# Exploring a nanobody's interface with a fungal protein

The target is an NAD(P)-binding domain-containing protein from Hypocreales.

Target sequence: MHILLIGATGVNGQLILKSALANSHTVTALVRNPSSSSLPQDANLTTVSGSPTSQSDLEAALRSPRPPNAIIFALGHRRSGSSPFSSPEPDCPPDLFEASIQALISAIKTFNFTNPPKLVINSSQGVGPSWKSMAFPVRFIFSHSPAMRIGLADHARMDTIVRDSGLPFVLARPTGLVSGPAREVRVWPEDGKGAPWIATITRDSLAAWLVDAAEKDDWNGMAPVITN

Starting nanobody sequence: QVQLQESGGGLVQAGGSLRLSCAASGTILNVAGIGWYRQAPGKQREWVAGILSNGVINYADFVKGRFTISRDNAKNTVFLQMNSLKPEDTAVYYCNRGRMDDGFKLDPWGKGTQVTVSS

Computed backbone of the complex, before any changes:
């Protein structure tokens, strides 16, 4: 299938791109600076220059090289340091996800698809009813990190906008992201009930799962918590 | 590798006090904080109290002002002062550090320190 990938240069985005290409998909990646990006050269990869908050840049990405069947949204908020209590990066807007998803949905509606693409969103455990599924030490950190609170609030605003869009969607709620090989992914209700107390998922597992969610209809209209 | 060593447990009568120590045996890097946890026989391990690397402290609701967590940076040690102890506080107590390198992780659990409160 053809996939539009937003956030391709981020840690998760690069793994999603690798997984999509390995499964013989074609990908359009929207990047601000294609000449300075570390993305691979591949015949199945088209790079489009633009901002994820620009409706016109997103419209251009929807056309080149052809309209996508699915859109994987994997932007991330950045901190100024490695501590969970580091400030947000000054040039990273607190509404990045909200602004980007609004511009994307507007671009999709302007494009007037016969069959609108599915939105596959890399969201987060902690959004909406999944907040209480996080172990208390994790909630304690989120409650006292300004950067993490900003990110979670932005995820929550995006969640509402996606649900209200009328477009087909999957809102993936990964648990603690860790390094490691892809492994079996377990899927839990959107409130996370039954998930392990301190649960993790490898970034490679998440990447493979998001591509699978784009291909299959098993999770359409759902916001599952996912773990290894 | 950093290892945490719990100590200070023992047998005490209801209403008594104990002070637990969590001594770190190495340089702590990229730590979100240090927490105290407990596990009674046949129950799941539960969080008791925590101190974040930025100094913020919080307690589980069942503590109800009876326990106080503190940190001595010079000794690289976190303490749990437990007052007004009840039989239901009987458990093995563990300390663990939270890391947030990628996502949230705990270190492997230590041996813990037994606290037994007799009626």
């Amino acid at each position: 299938m053809h996939i539009l990938l937003i956030g391709a240069t981020g840690v998760n985005g690069q793994l999603i791109l690798k997984s999509a290409l390995a499964n013989s998909h074609t990908v359009t990646a929207l990047v601000r600076n294609p000449s300075s990006s570390s993305l691979p050269q591949d015949a199945n990869l088209t790079t489009v220059s633009g901002s994820p908050t620009s409706q016109s840049d997103l419209e251009a990405a929807l056309r080149s090289p052809r309209p996508p069947n699915a859109i994987i949204f994997a932007l991330g908020h950045r901190r100024s340091g490695s501590s969970p209590f580091s400030s947000p990066e000054p040039d990273c807007p607190p509404d990045l996800f909200e602004a980007s998803i609004q511009a994307l949905i507007s671009a999709i509606k302007t494009f007037n698809f016969t069959n609108p693409p599915k939105l596959v969103i890399n969201s987060s455990q902690g959004v909406g009813p999944s907040w209480k599924s996080m172990a208390f030490p994790v909630r304690f950190i989120f409650s006292h990190s300004p950067a993490m609170r900003i990110g979670l609030a932005d995820h929550a605003r995006m969640d509402t906008i996606v649900r209200d869009s009328g477009l087909p969607f999957v809102l993936a709620r990964p648990t603690g992201l860790v390094s490691g090989p892809a492994r079996e992914v377990r899927v839990w209700p959107e409130d996370g009930k039954g998930a392990p107390w301190i649960a993790t998922i490898t970034r490679d597992s998440l990447a493979a799962w998001l591509v699978d969610a784009a291909e299959k209809d098993d999770w359409n209209g759902m916001a599952p918590v996912i773990t290894n | 590798q950093v290892q945490l060593q719990e100590s200070g447990g023992g047998l005490v009568q209801a209403g008594g006090s104990l002070r637990l120590s969590c001594a770190a045996s190495g340089t702590i890097l990229n730590v979100a904080g240090i927490g105290w946890y407990r596990q009674a026989p046949g129950k799941q391990r539960e969080w008791v109290a925590g101190i974040l690397s930025n100094g913020v402290i919080n307690y589980a609701d069942f503590v109800k002002g009876r326990f106080t967590i503190s940190r001595d940076n010079a000794k690289n040690t976190v303490f749990l002062q437990m007052n007004s102890l009840k039989p239901e506080d009987t458990a093995v107590y563990y300390c663990n550090r939270g890391r947030m390198d990628d996502g949230f992780k705990l270190d492997p659990w230590g041996k813990g320190t037994q606290v037994t409160v007799s009626s």

All structures and binding outcomes here are computed rather than measured.

## 1. L52I/D102S

The binder's L52, in CDR2, rests against target F85, F140, I141 and H144. Its CDR3 residue D102 touches target V178, hydrogen-bonds to S179 and forms a salt bridge with R203. What would you expect L52I/D102S to do to binding?

Prediction: Probably weaken it greatly. The candidate finds no reliable binding position, so contacts cannot explain why. The starting design remains the parent sequence.

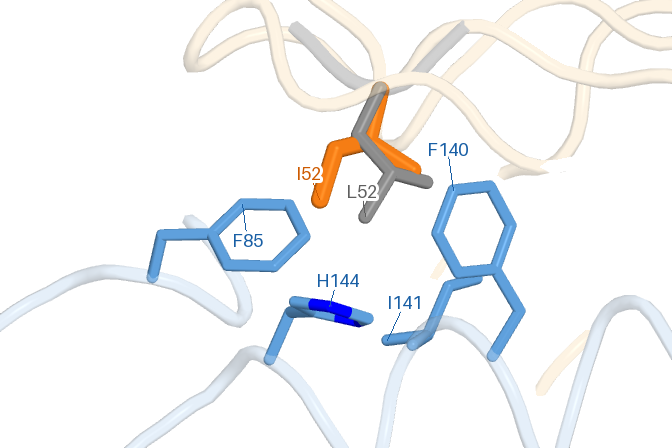
L52I beside target F85, F140, I141 and H144, with the old side chain gray, the new one orange and target residues blue. Only one of the repeated predictions is pictured each time, with dashes for its possible hydrogen bonds; the discussion ignores those that don't recur across predictions.

## 2. L29R/D102G

The binder's L29, in CDR1, makes no lasting contact, while D102 pairs with target R203. Does L29R/D102G help or hurt?

Prediction: It helps, and this becomes the parent sequence. R29 also lacks a lasting contact. G102 trades aspartate's interactions for a backbone hydrogen bond to target L177, perhaps enabled by glycine's flexibility, though neither substitution is tested alone.

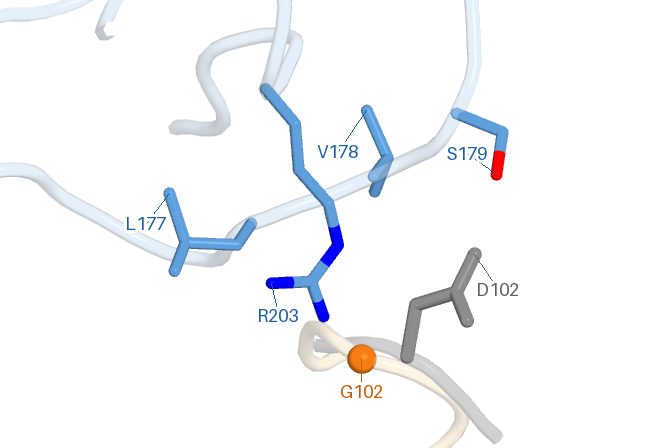
D102G beside target L177, V178, S179 and R203.

## 3. L52I/V56L

In CDR2, binder residues L52 and V56 both lie against target F140 and H144. Is L52I/V56L bad news for binding?

Prediction: Yes, very bad, so neither is kept. L56 retains its partners, but I52 loses target I141 and H144, and binder Y37, W47 and N54 also shed contacts. Isoleucine's branch near the backbone may fit this helix poorly.

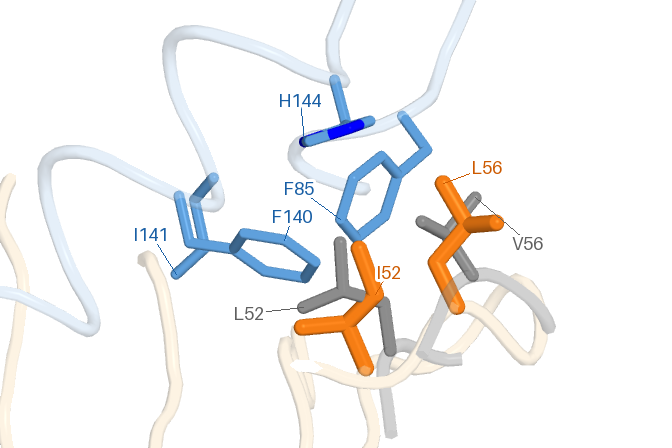
L52I/V56L beside target F85, F140, I141 and H144.

## 4. M100W/D101Y

In CDR3, M100 meets target P84, I141 and M148, while binder D101 grazes target L177. How would M100W/D101Y affect target engagement?

Prediction: Probably little change, so the parent sequence stays. W100 adds target F142, binder Y101 remains peripheral, and G102 loses its backbone bond. Gains and losses may cancel.

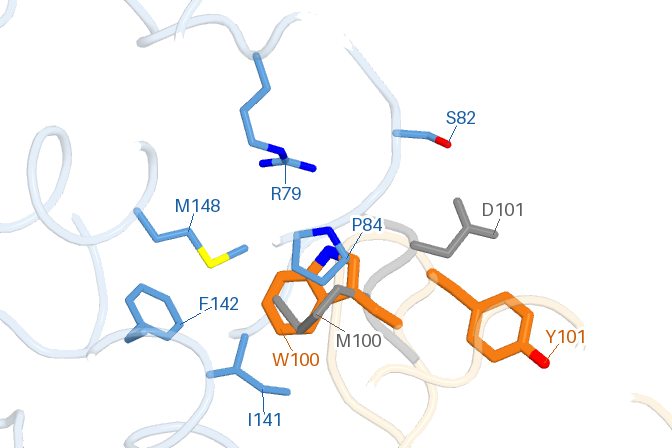
M100W/D101Y near target P84, I141, F142 and M148.

## 5. G50L/G103D

The binder's G50, in CDR2, brushes target F140, and its G103, in CDR3, bonds backbone to backbone with target L177. What, if anything, should G50L/G103D do to binding?

Prediction: Probably weaken it sharply, and both are dropped. L50 reaches target P137 and F140, but the binder shifts, and its residues 102 and 103 lose their bonds to target L177, which D103 now only leans on. Either site may lack room for a side chain.

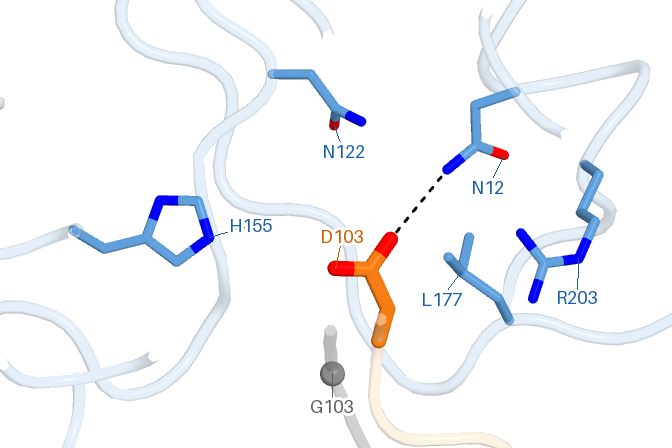
G103D near target L177 and R203, with the old binder overlaid on the new pose.

## 6. I57V/L106Y

CDR2's I57 skims target F140, while CDR3's L106 nestles against target W197 and I198. Does I57V/L106Y help or hurt?

Prediction: It hurts badly and is set aside. V57 stays marginal, while Y106 loses target W197. Tyrosine may be too bulky or polar for this hydrophobic loop.

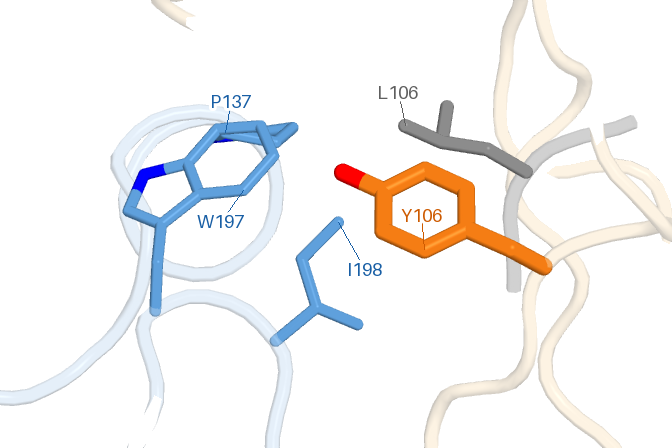
L106Y beside target P137, W197 and I198.

## 7. N54M/N58L

The CDR2 asparagines N54 and N58 touch target F85 and F140, respectively. Is N54M/N58L bad news for the binder?

Prediction: Yes, very bad, and the parent sequence stands. No dependable complex emerges to explain it, but aromatic neighbours apparently do not guarantee that greasier side chains will fit.

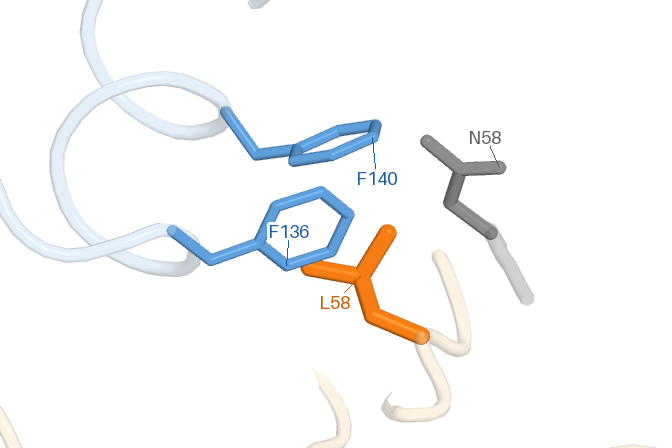
N58L beside target F136 and F140.

## 8. G103R/F104L

In CDR3, G103 bonds to target L177, and its neighbour F104 covers target P137, V138, I141 and I198. What does G103R/F104L mean for engagement?

Prediction: Probably much weaker engagement, so the pair is discarded. R103 meets target G176 and T200 but forfeits the backbone bond, while L104 keeps only target P137 and V138. Losing that bond may loosen the loop.

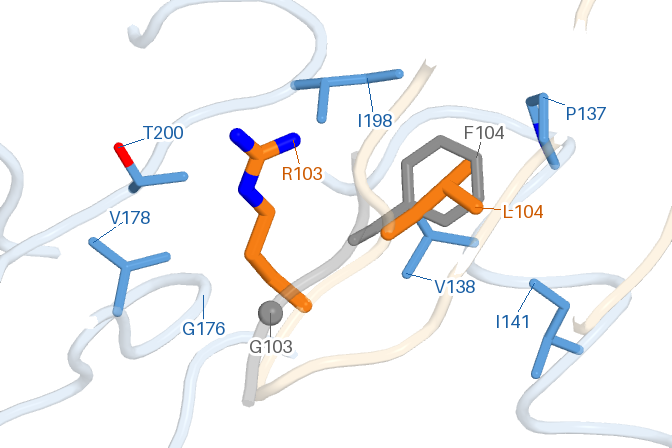
G103R/F104L among target P137, V138, I141, G176, I198 and T200.

## 9. L52Y/L106F

Binder L52 sits among target F85, F140, I141 and H144, and binder L106 against target W197 and I198. What would you expect from L52Y/L106F?

Prediction: Probably far weaker binding, so both leucines stay. The rings may crowd these sites, but there is no trustworthy pose to check.

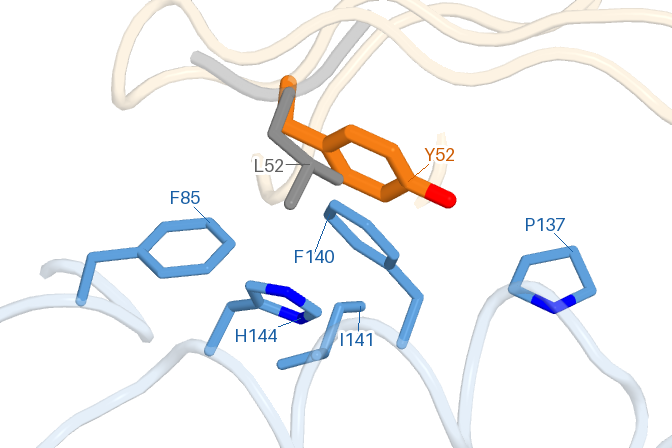
L52Y near target F85, F140, I141 and H144.

## 10. N58M/G102L

The binder's N58 touches target F140, and its G102 hydrogen-bonds to target L177. Does N58M/G102L help or hurt?

Prediction: It hurts greatly and is not kept. M58 still meets target F140, but L102 loses the bond and only grazes target L177 and R203. Leucine may restrict the loop's shape.

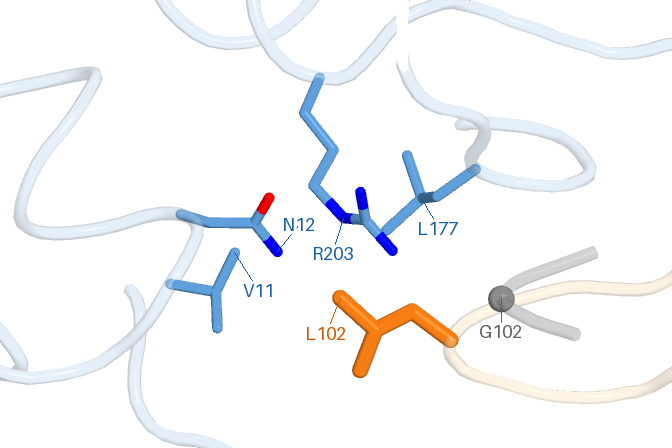
G102L near target V11, N12, L177 and R203.

## 11. G33L/K105R

CDR1's G33 has no persistent partner, and CDR3's K105 only just reaches target V178. Is G33L/K105R bad news for binding?

Prediction: No, it is good news, giving a new parent sequence. L33 meets target P137, F140 and I141, and binder R105 settles against target V178. The added packing seems to outweigh the loss of G102's backbone bond and of contacts from binder A32 and Y37.

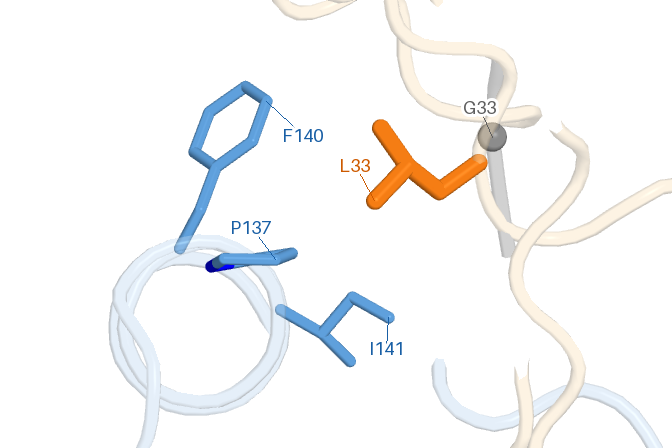
G33L beside target P137, F140 and I141.

## 12. L33I/F104L

Binder L33 touches target P137, F140 and I141, while binder F104 spans target P137, V138, I141 and I198. How would L33I/F104L change engagement?

Prediction: Probably stronger engagement, and both carry forward. Each position keeps its partners. Framework Y37 regains target W197, while binder N54 loses a hydrogen bond to target H144's backbone. The aliphatic pair may fit the helix more snugly. This also suggests G103R was the problem in candidate 8, although the parent sequence differed.

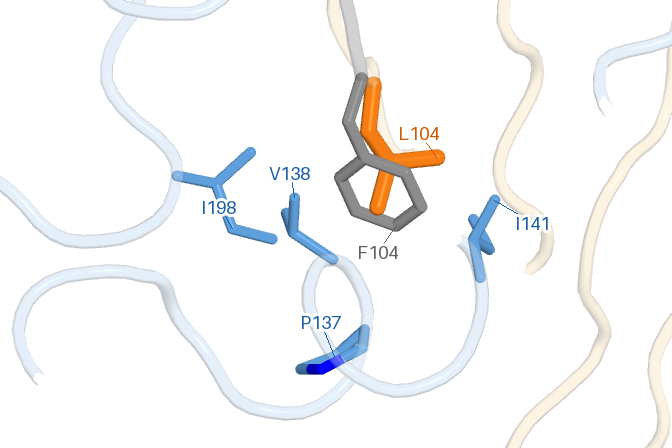
F104L beside target P137, V138, I141 and I198.

## 13. S53L/L106K

CDR2's S53 brushes target F85, and binder L106 lies against target W197 and I198. What should S53L/L106K do to binding?

Prediction: Probably weaken it severely, so neither is adopted. The candidate cannot be placed reliably, though a charge on that hydrophobic patch is a plausible cause.

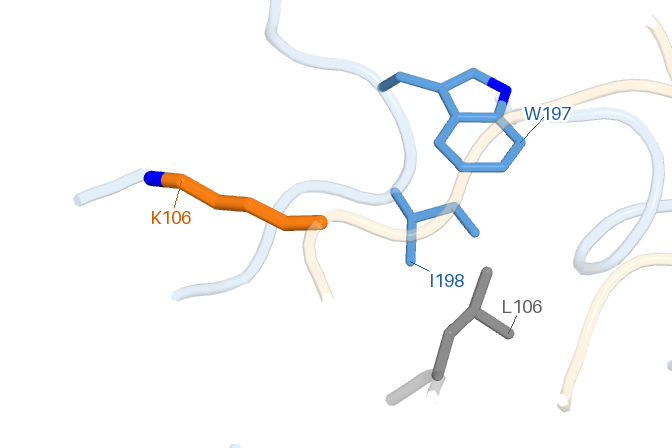
L106K near target W197 and I198, with the variant overlaid on the earlier design's pose.

## 14. G103P/R105Y

The binder's G103 bonds to target L177, and its R105 rests on target V178. Does G103P/R105Y help or hurt?

Prediction: It hurts, and the parent sequence is unchanged. P103 touches target G176, V178 and T200 but loses the bond, possibly because proline is rigid and lacks an amide hydrogen. Y105 merely skims target V178, and binder L104 loses target I198.

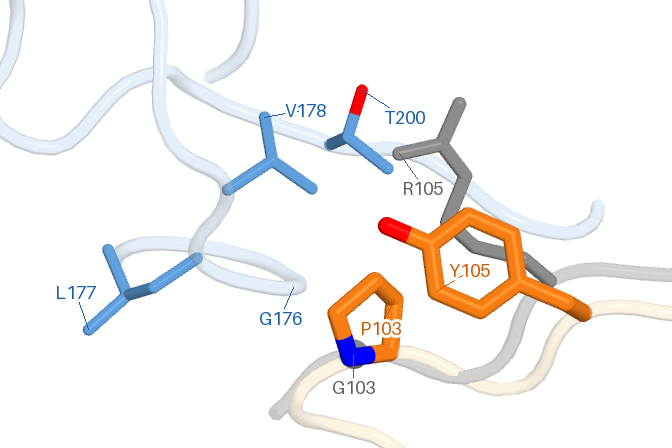
G103P/R105Y beside target G176, L177, V178 and T200.

## 15. N58T/G102L

Binder N58 now meets target F136 and F140, while G102 lightly touches target L177 and R203. Is N58T/G102L bad news?

Prediction: Yes, very bad, and it is dropped. T58 keeps its partners and L102 reaches target V178 and S179, but framework W47 loses target F140. These small changes do not clearly explain the decline.

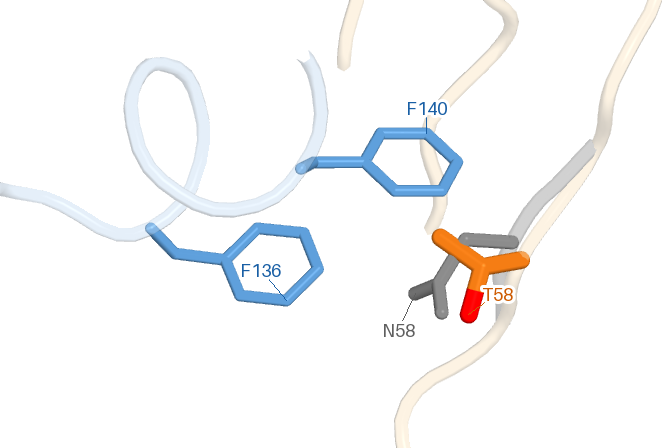
N58T beside target F136 and F140.

## 16. I57A/N58F

In CDR2, I57 grazes target F140, and its neighbour N58 contacts target F136 and F140. What follows for engagement from I57A/N58F?

Prediction: Probably much weaker engagement, so neither is retained. With no credible pose, crowding by the new ring is only a guess.

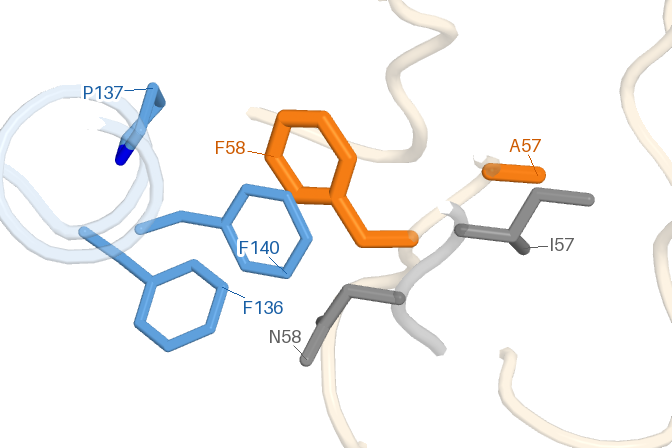
I57A/N58F near target F136, P137 and F140.

## 17. N58E/R105G

Binder N58 lies by target F136 and F140, and binder R105 by target V178. What would you expect N58E/R105G to do to binding?

Prediction: Probably weaken it greatly, leaving the parent sequence in place. E58 loses target F136, binder G105 leaves target V178, and binder L104 loses target I198. Charge beside the aromatic rings, a slacker CDR3, or both could be responsible.

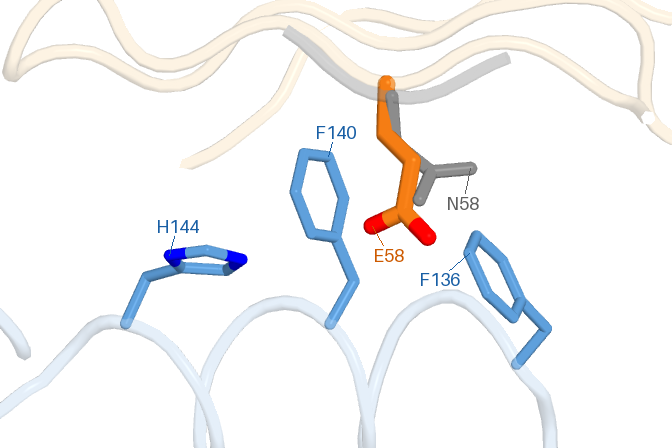
N58E near target F136, F140 and H144.

## What this target wants from a binder

Candidate 12 is the best design, carrying L29R/G33I/D102G/F104L/K105R. It is predicted to bind far better than the start, with a confidently modelled interface.

Final sequence: QVQLQESGGGLVQAGGSLRLSCAASGTIRNVAIIGWYRQAPGKQREWVAGILSNGVINYADFVKGRFTISRDNAKNTVFLQMNSLKPEDTAVYYCNRGRMDGGLRLDPWGKGTQVTVSS

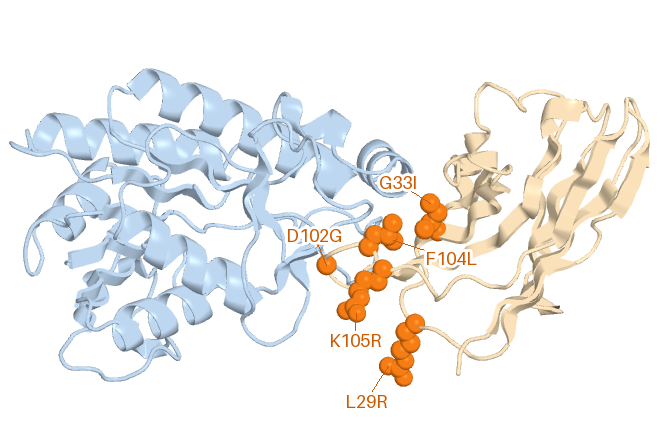
The final complex, with the target pale blue, the binder pale orange and side chains that differ from the start as orange spheres.

The predictions favor hydrophobic cover for the target's helical surface from F136 to H144. The binder supplies it through aliphatic I33, L52, V56 and L104, supported by Y37, W47 and M100. They also favor binder G103 for its backbone bond to target L177, a long side chain such as R105 against target V178, and L106 against target W197 and I198, with framework Y37 and W109 alongside. Glycine at 102 and the asparagines at 54 and 58 look worth keeping.

The predictions argue against replacing binder L52, N58, G103 or L106, or placing leucine at 102, since every candidate that does so fares worse. Because the substitutions come in pairs, each of these preferences remains an inference.